Researcher: The target is a BLUF domain-containing protein from Alteromonas: MFRLIYVSDVNQDLLDSDALASLLTKARKNNAELDLTGMLLCDYVNFFQVLEGDEQQVRKLFDVIKRDQRHTNVVIVAEESCSDRLFGQWRMGFSSLENVDKQDLSRLNAEEAKALAATYANFHEKS

The starting minibinder is: SEEEEYRQELIDKVIIAFGMYAKKKGLLNSKYVRIFFSKLKFYAKIMSIEELEELLKIIKKMLN

Backbone model:
């Protein structure tokens, strides 16, 4: 099992509630097809996303994600082999960071990113 | 089904639109807003499509 975490800059010109909801709908379909799970966090300046599953499928999906116009400056902040999914009940969960103090998502290192992902996995919120 | 997908998309829109409103007001980390988010997420799952559409209109009006 493989986990990839990336951060990106939201494209402010393209993002409203309809655009982000459409992104989540597409993400859930893609994840169901590829047997992936994950979580998307958004503070409306940055995206922070966790993808989990087979490494080849995660990397294939990430290549598609990098080309999505709804964000820019896509940077992988952590990659790891894992025995278990953090988000195994979620094709793609969503949170607007309502449970975490404002962090500069663009400056996270790998250990900080993994800790943030674990924090949101422990909230047990259903999408 | 396409109806269930549409319904889930409406739920996402409601949650995201409220998040945008809370962010605009500087309230995203408020304890009371966090409690309201939890209740909103729960009740949105049992609202009808028509109720979700009306709620979304209200929240979008608050954003403007």
């Amino acid at each position: 099992m493989f986990r990839l975490i990336y951060v990106s800059d939201v494209n402010q010109d393209l993002l409203d509630s309809d655009a982000l909801a459409s992104l989540l709908t597409k993400a859930r379909k893609n994840n169901a097809e590829l047997d992936l799970t994950g979580m998307l966090l958004c503070d409306y300046v940055n995206f922070f996303q966790v993808l989990e599953g087979d490494e080849q499928q995660v990397r294939k999906l990430f290549d598609v994600i990098k080309r999505d116009q709804r964000h820019t400056n896509v940077v992988i902040v952590a990659e790891e082999s894992c025995s278990d999914r953090l988000f195994g009940q979620w094709r793609m969960g969503f949170s607007s960071l309502e449970n975490v103090d404002k962090q500069d998502l663009s400056r996270l290192n790998a250990e900080e990113a993994k800790a943030l992902a674990a924090t949101y996995a422990n909230f047990h919120e259903k999408s | 089904s396409e109806e269930e997908e549409y319904r889930q998309e409406l739920i996402d829109k409601v949650i995201i639109a409220f998040g945008m409103y809370a962010k605009k007001k500087g309230l995203l980390n408020s304890k009371y807003v966090r409690i309201f988010f939890s209740k909103l997420k729960f009740y949105a799952k049992i609202m009808s499509i028509e109720e979700l559409e009306e709620l979304l209109k209200i929240i979008k009006k608050m954003l403007n």

Modeller: All structures and changes in binding here are predictions, not measurements.

Researcher: Does D12N/K13R/K41I retain, exceed or fall short of the starting design's binding?

Modeller: It falls far short in the prediction, with no reliable pose. Binder D12, K13 and K41 originally form salt bridges with target R28, D18 and E98. Neutralizing two of them plausibly hurts, though the edits aren't separated.

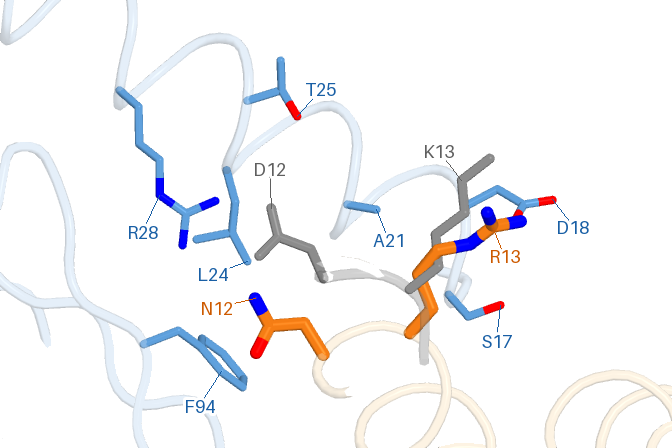
D12N and K13R near target D18, A21 and R28, with old side chains gray, new ones orange and target residues blue. Only one of the repeated predictions is pictured each time, with dashes for its possible hydrogen bonds; the description keeps to bonds found in a majority of the models.

Researcher: What's the verdict on I49F?

Modeller: Favorable: stronger predicted binding, so this becomes the working design. Neither residue at this third-helix position holds a target contact. Binder E9 gains a hydrogen bond to target T25, but any link is indirect.

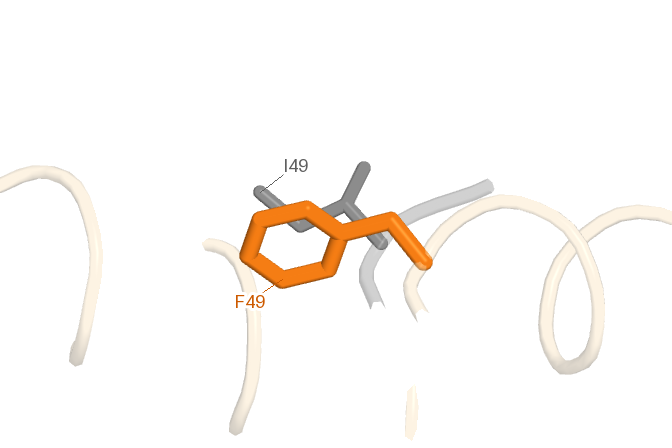
I49F, with no target residue close enough to draw.

Researcher: Is E5I/M20L/L28M a help, a hindrance or neither?

Modeller: A predicted help, and all three carry forward. In the first helix, leucine 20 keeps target D16 and Y44 and trades S17 for L15, perhaps a better nonpolar fit. Binder position 5 gives up its salt bridge to target K29, and loop residue 28 keeps Y44 but leaves D43. Binder E9 and K23 also lose hydrogen bonds, so the contacts don't fully explain the gain.

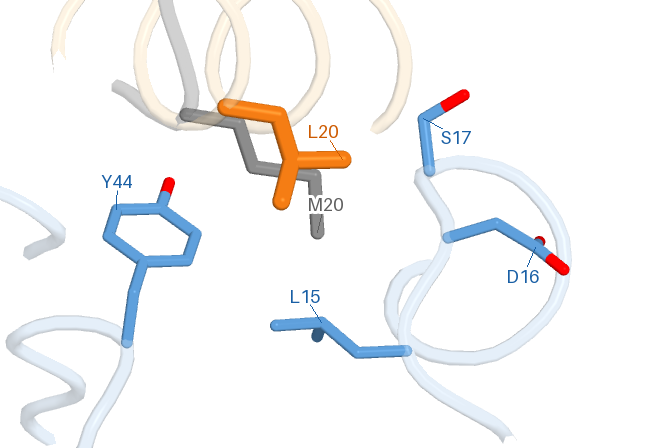
M20L beside target L15, D16, S17 and Y44.

Researcher: Would I5L/L20Q/S38A be preferred over the working design?

Modeller: No, it is predicted to bind far worse, without a dependable pose. Binder positions 5 and 38 had little or no contact, so I suspect the polar glutamine, which replaces leucine's packing against target L15 and Y44.

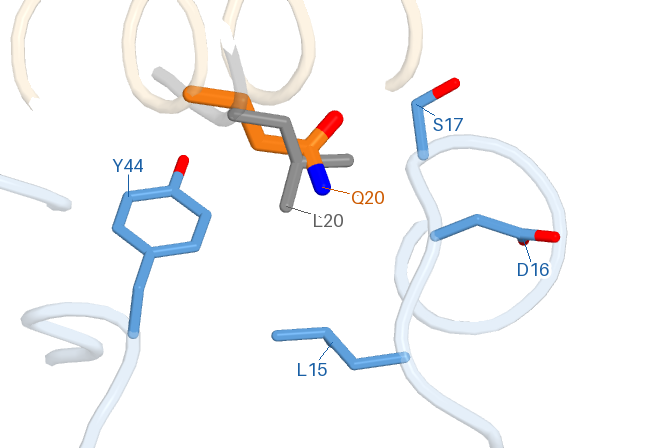
L20Q beside target L15, D16 and Y44.

Researcher: How does L55I compare?

Modeller: It retains the predicted binding. Neither isomer in the third helix steadily touches the target, and we keep leucine.

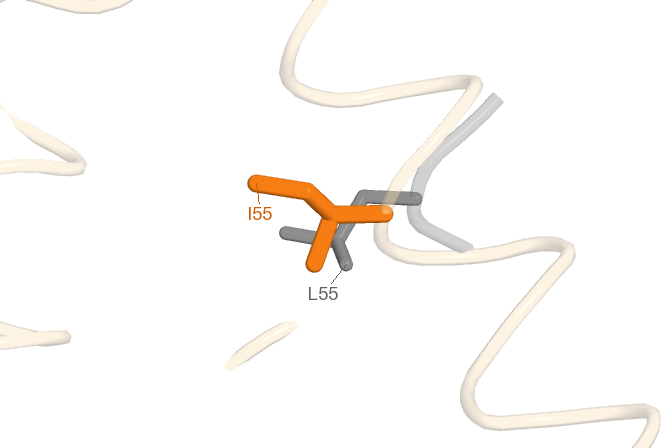
L55I, with no target residue within drawing range.

Researcher: Your verdict on G19Q/K23Q/R34H?

Modeller: Unfavorable: much weaker predicted binding. Binder Q19 gains hydrogen bonds to target S96 and E98, and Q23 still rests on Y44. However, position 34 loses its faint contacts and binder D12 leaves target L24. Replacing tiny glycine may shift the helix, but that edit isn't isolated.

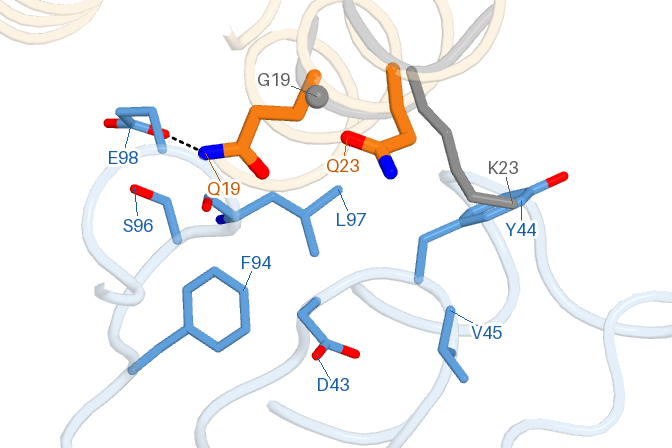
G19Q and K23Q near target Y44, S96 and E98.

Researcher: Does L20F help or hinder?

Modeller: It's a large predicted hindrance. The ring keeps leucine's partners and adds target S17 and L20, but binder E9 and D12 lose target A21, and binder K13 loses its packing on D18. The extra bulk probably levers the first helix away.

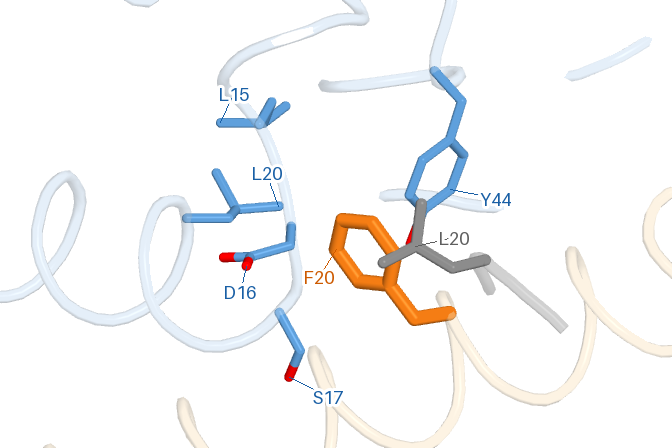
L20F among target L15, D16, S17, L20 and Y44.

Researcher: Would F42K be preferred?

Modeller: No, neither version is predicted to bind better, so phenylalanine stays. This second-helix position has no lasting target contact either way.

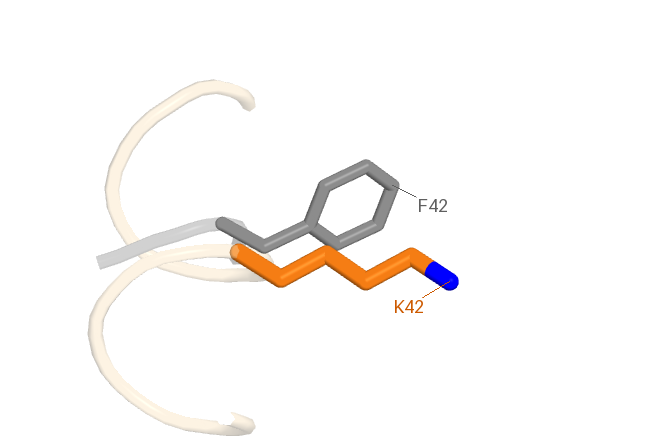
F42K, with no target residue near enough to show.

Researcher: Where does L20M/M28A/K41S stand?

Modeller: It falls short in predicted binding. Methionine 20 trades target L15 back for S17, binder residue 28 moves from target Y44 to L97, and position 41 loses its light touch on F94 and S95. Binder K23 regains a hydrogen bond to target D43's backbone, apparently too little compensation.

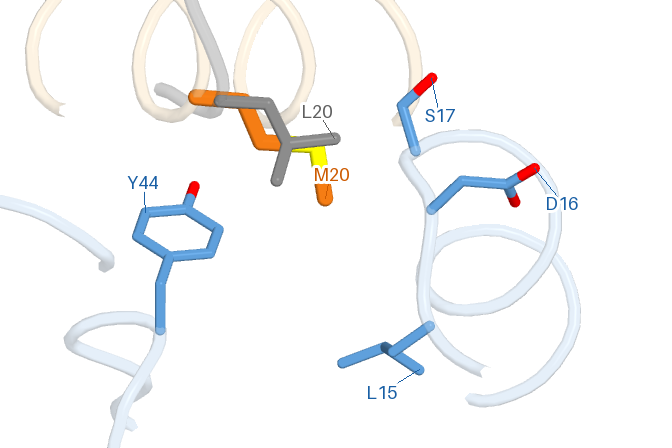
L20M next to target L15, S17 and Y44.

Researcher: What's the verdict on R34N?

Modeller: Indifferent: no real predicted change, so arginine stays. It only brushes target E98 and N99, while asparagine rests against E98. The positive charge seems dispensable.

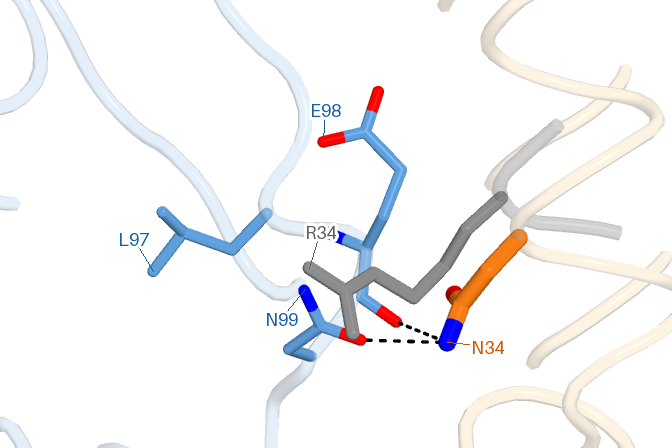
R34N near target L97, E98 and N99.

Researcher: Is I15L/R34K/I35K a help or a hindrance?

Modeller: Neither, by the prediction, and we leave it behind. Binder K34 forms a salt bridge with target D101, residue 15 still grazes Y44 but leaves F94, and residue 35 stays out of contact. An ion pair at the edge may earn little because water competes for both charges.

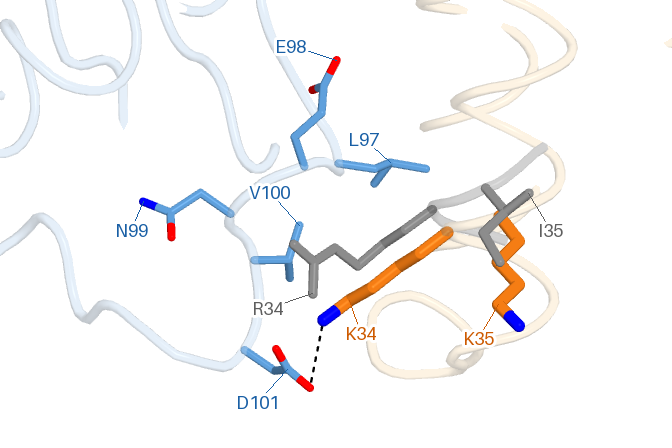
R34K and I35K near target E98, N99 and D101.

Researcher: Would you favor K13R/A17E/L20I?

Modeller: No, the working design is predicted to bind far better. Binder R13 keeps the salt bridge to target D18 but packs less, and I20 loses target D16. Binder E17 gains a hydrogen bond to target S17, yet brings negative charge near D16 and D18. Any of these could be responsible.

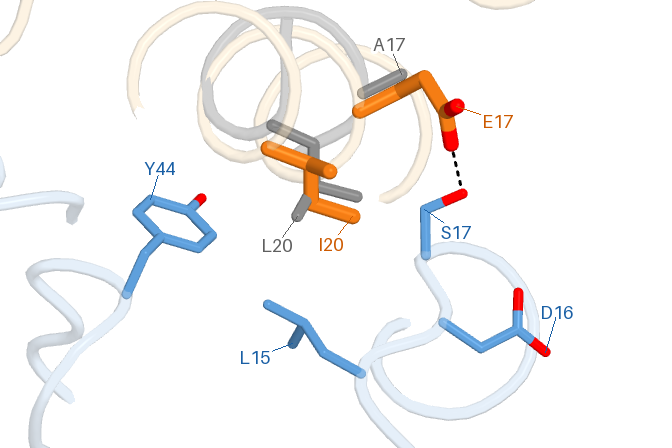
L20I and A17E beside target L15, D16, S17 and Y44.

Researcher: How does I15L/F37Y/A44V compare?

Modeller: It exceeds the working design in predicted binding and replaces it. Second-helix F37 only grazed target S96, whereas tyrosine, with its added hydroxyl, hydrogen-bonds to S96 and packs against L97. Binder F18 and M28 also reach target L97. Binder L15 merely brushes target Y44 and binder V44 has no steady contact, so tyrosine is the likeliest contributor, though it isn't isolated.

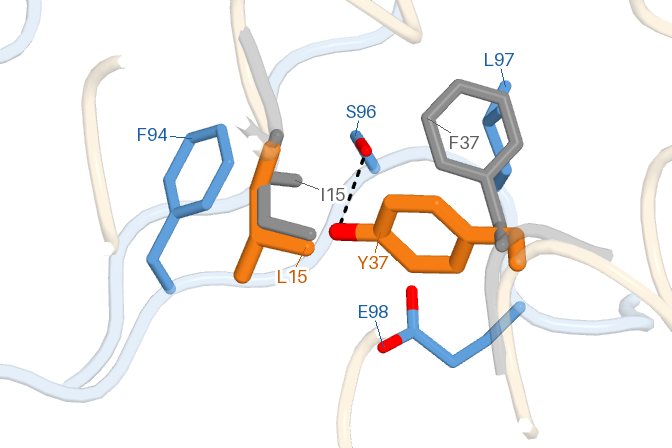
F37Y and I15L near target F94, S96 and L97.

Researcher: Your verdict on K13F?

Modeller: Unfavorable: predicted binding is far weaker, and no convincing pose emerges. The lysine pairs with target D18 and lies against A21. A rigid, uncharged ring can't form that salt bridge and may crowd the site.

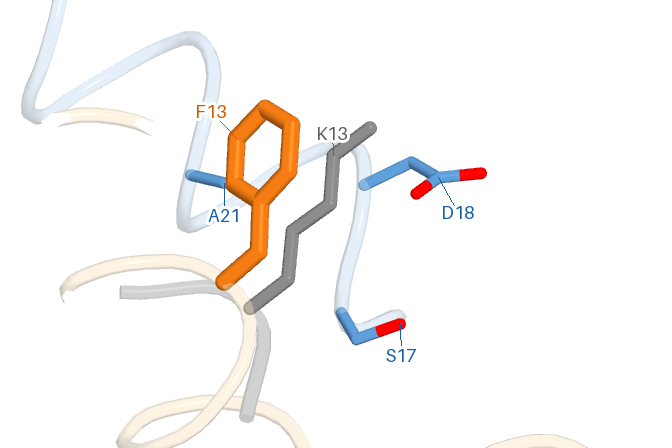
K13F beside target S17, D18 and A21.

Researcher: Does L15Y help or hinder?

Modeller: It's a predicted hindrance. Both residues only skim target Y44, but binder Y37 loses its hydrogen bond to target S96. The larger ring may disturb its neighbors.

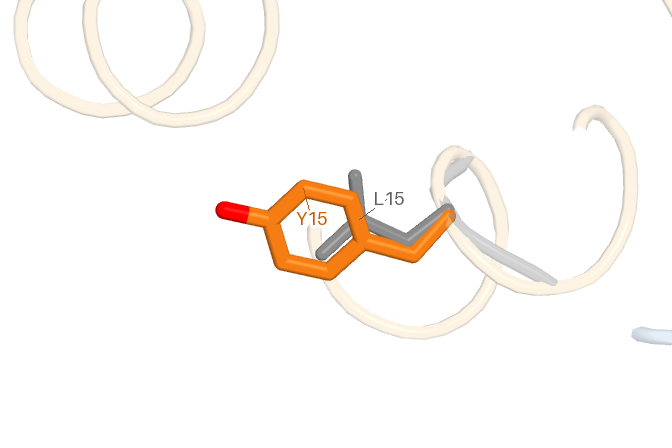
L15Y, with no target residue close enough to appear.

Researcher: Would I5R/Q8E/L20K be preferred?

Modeller: No, it is predicted to bind far worse. Binder R5 packs against target T25, and E8 adds a salt bridge to R28. But lysine 20 hardly reaches target L15, D16 and Y44, and binder E9 loses A21. The new contacts seemingly can't replace leucine's packing.

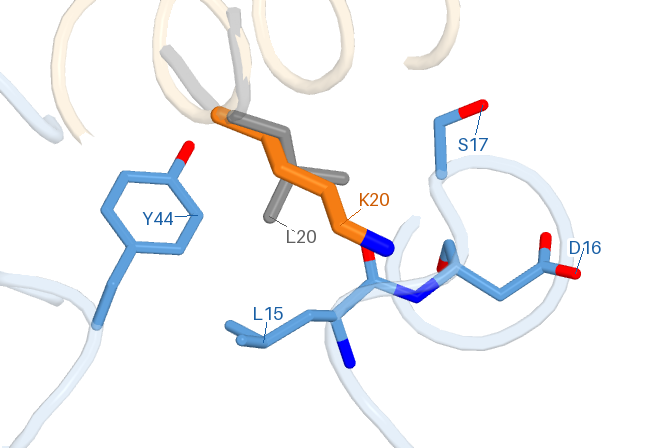
L20K near target L15, D16 and Y44.

Researcher: Where does K13A/I16D/N29D stand?

Modeller: Far short in predicted binding, with no trustworthy pose. Binder K13 paired with target D18, N29 touched K102, and I16 nestled among target S17, L20, A21 and F94. Losing the salt bridge and placing a charge in that largely nonpolar patch could each be costly.

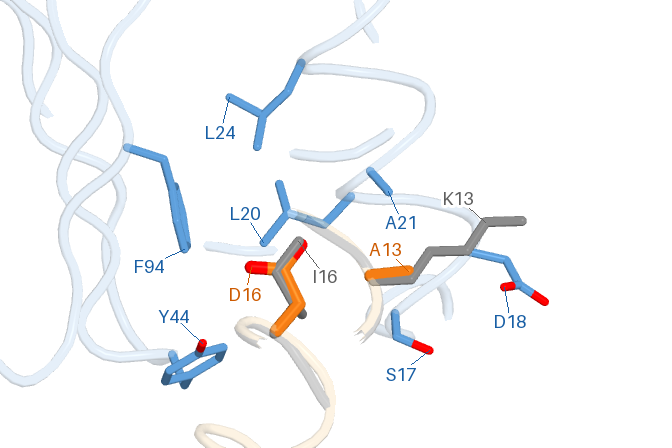
I16D and K13A, laid onto the earlier design's pose, near target D18, L20, A21 and F94.

Researcher: Which design is best overall?

Modeller: The one combining I49F, E5I/M20L/L28M and I15L/F37Y/A44V. It is predicted to bind far better than the start, with a confidently modelled interface: SEEEIYRQELIDKVLIAFGLYAKKKGLMNSKYVRIFYSKLKFYVKIMSFEELEELLKIIKKMLN

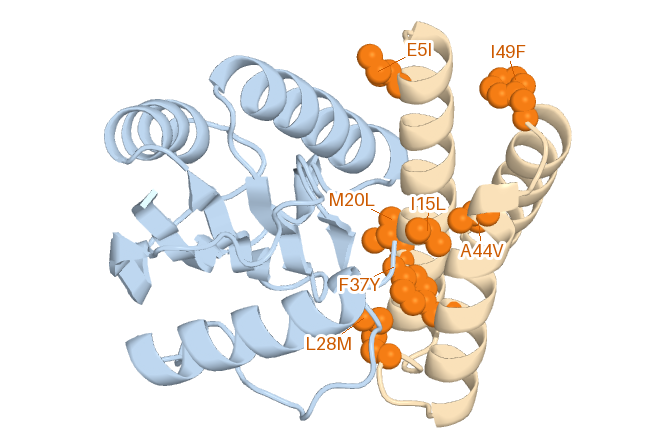
The final complex, with the target pale blue, the binder pale orange and side chains that differ from the start as orange spheres.

Researcher: What does this target want from a binder?

Modeller: The predictions favor a first helix with nonpolar side chains flanked by matched charges. Binder I16 sits against target L20, A21 and F94, and leucine at binder position 20 meets target L15 and Y44. Binder D12 pairs with target R28, while binder K13 and K60 pair with D18.

Beside that helix, the favored design covers target L97 with binder F18, M28 and Y37, whose hydrogen bond to target S96 accompanies the improvement. Binder K41 pairs with target E98. Binder positions 34, 42 and 55 tolerate the single edits tried.

The predictions argue against aromatic rings at binder positions 13, 15 and 20. Less certainly, since those edits come in groups, they disfavor polar or charged residues at 16 and 20. Extra hydrogen bonds or salt bridges don't appear to make up for disturbing the first helix's packing.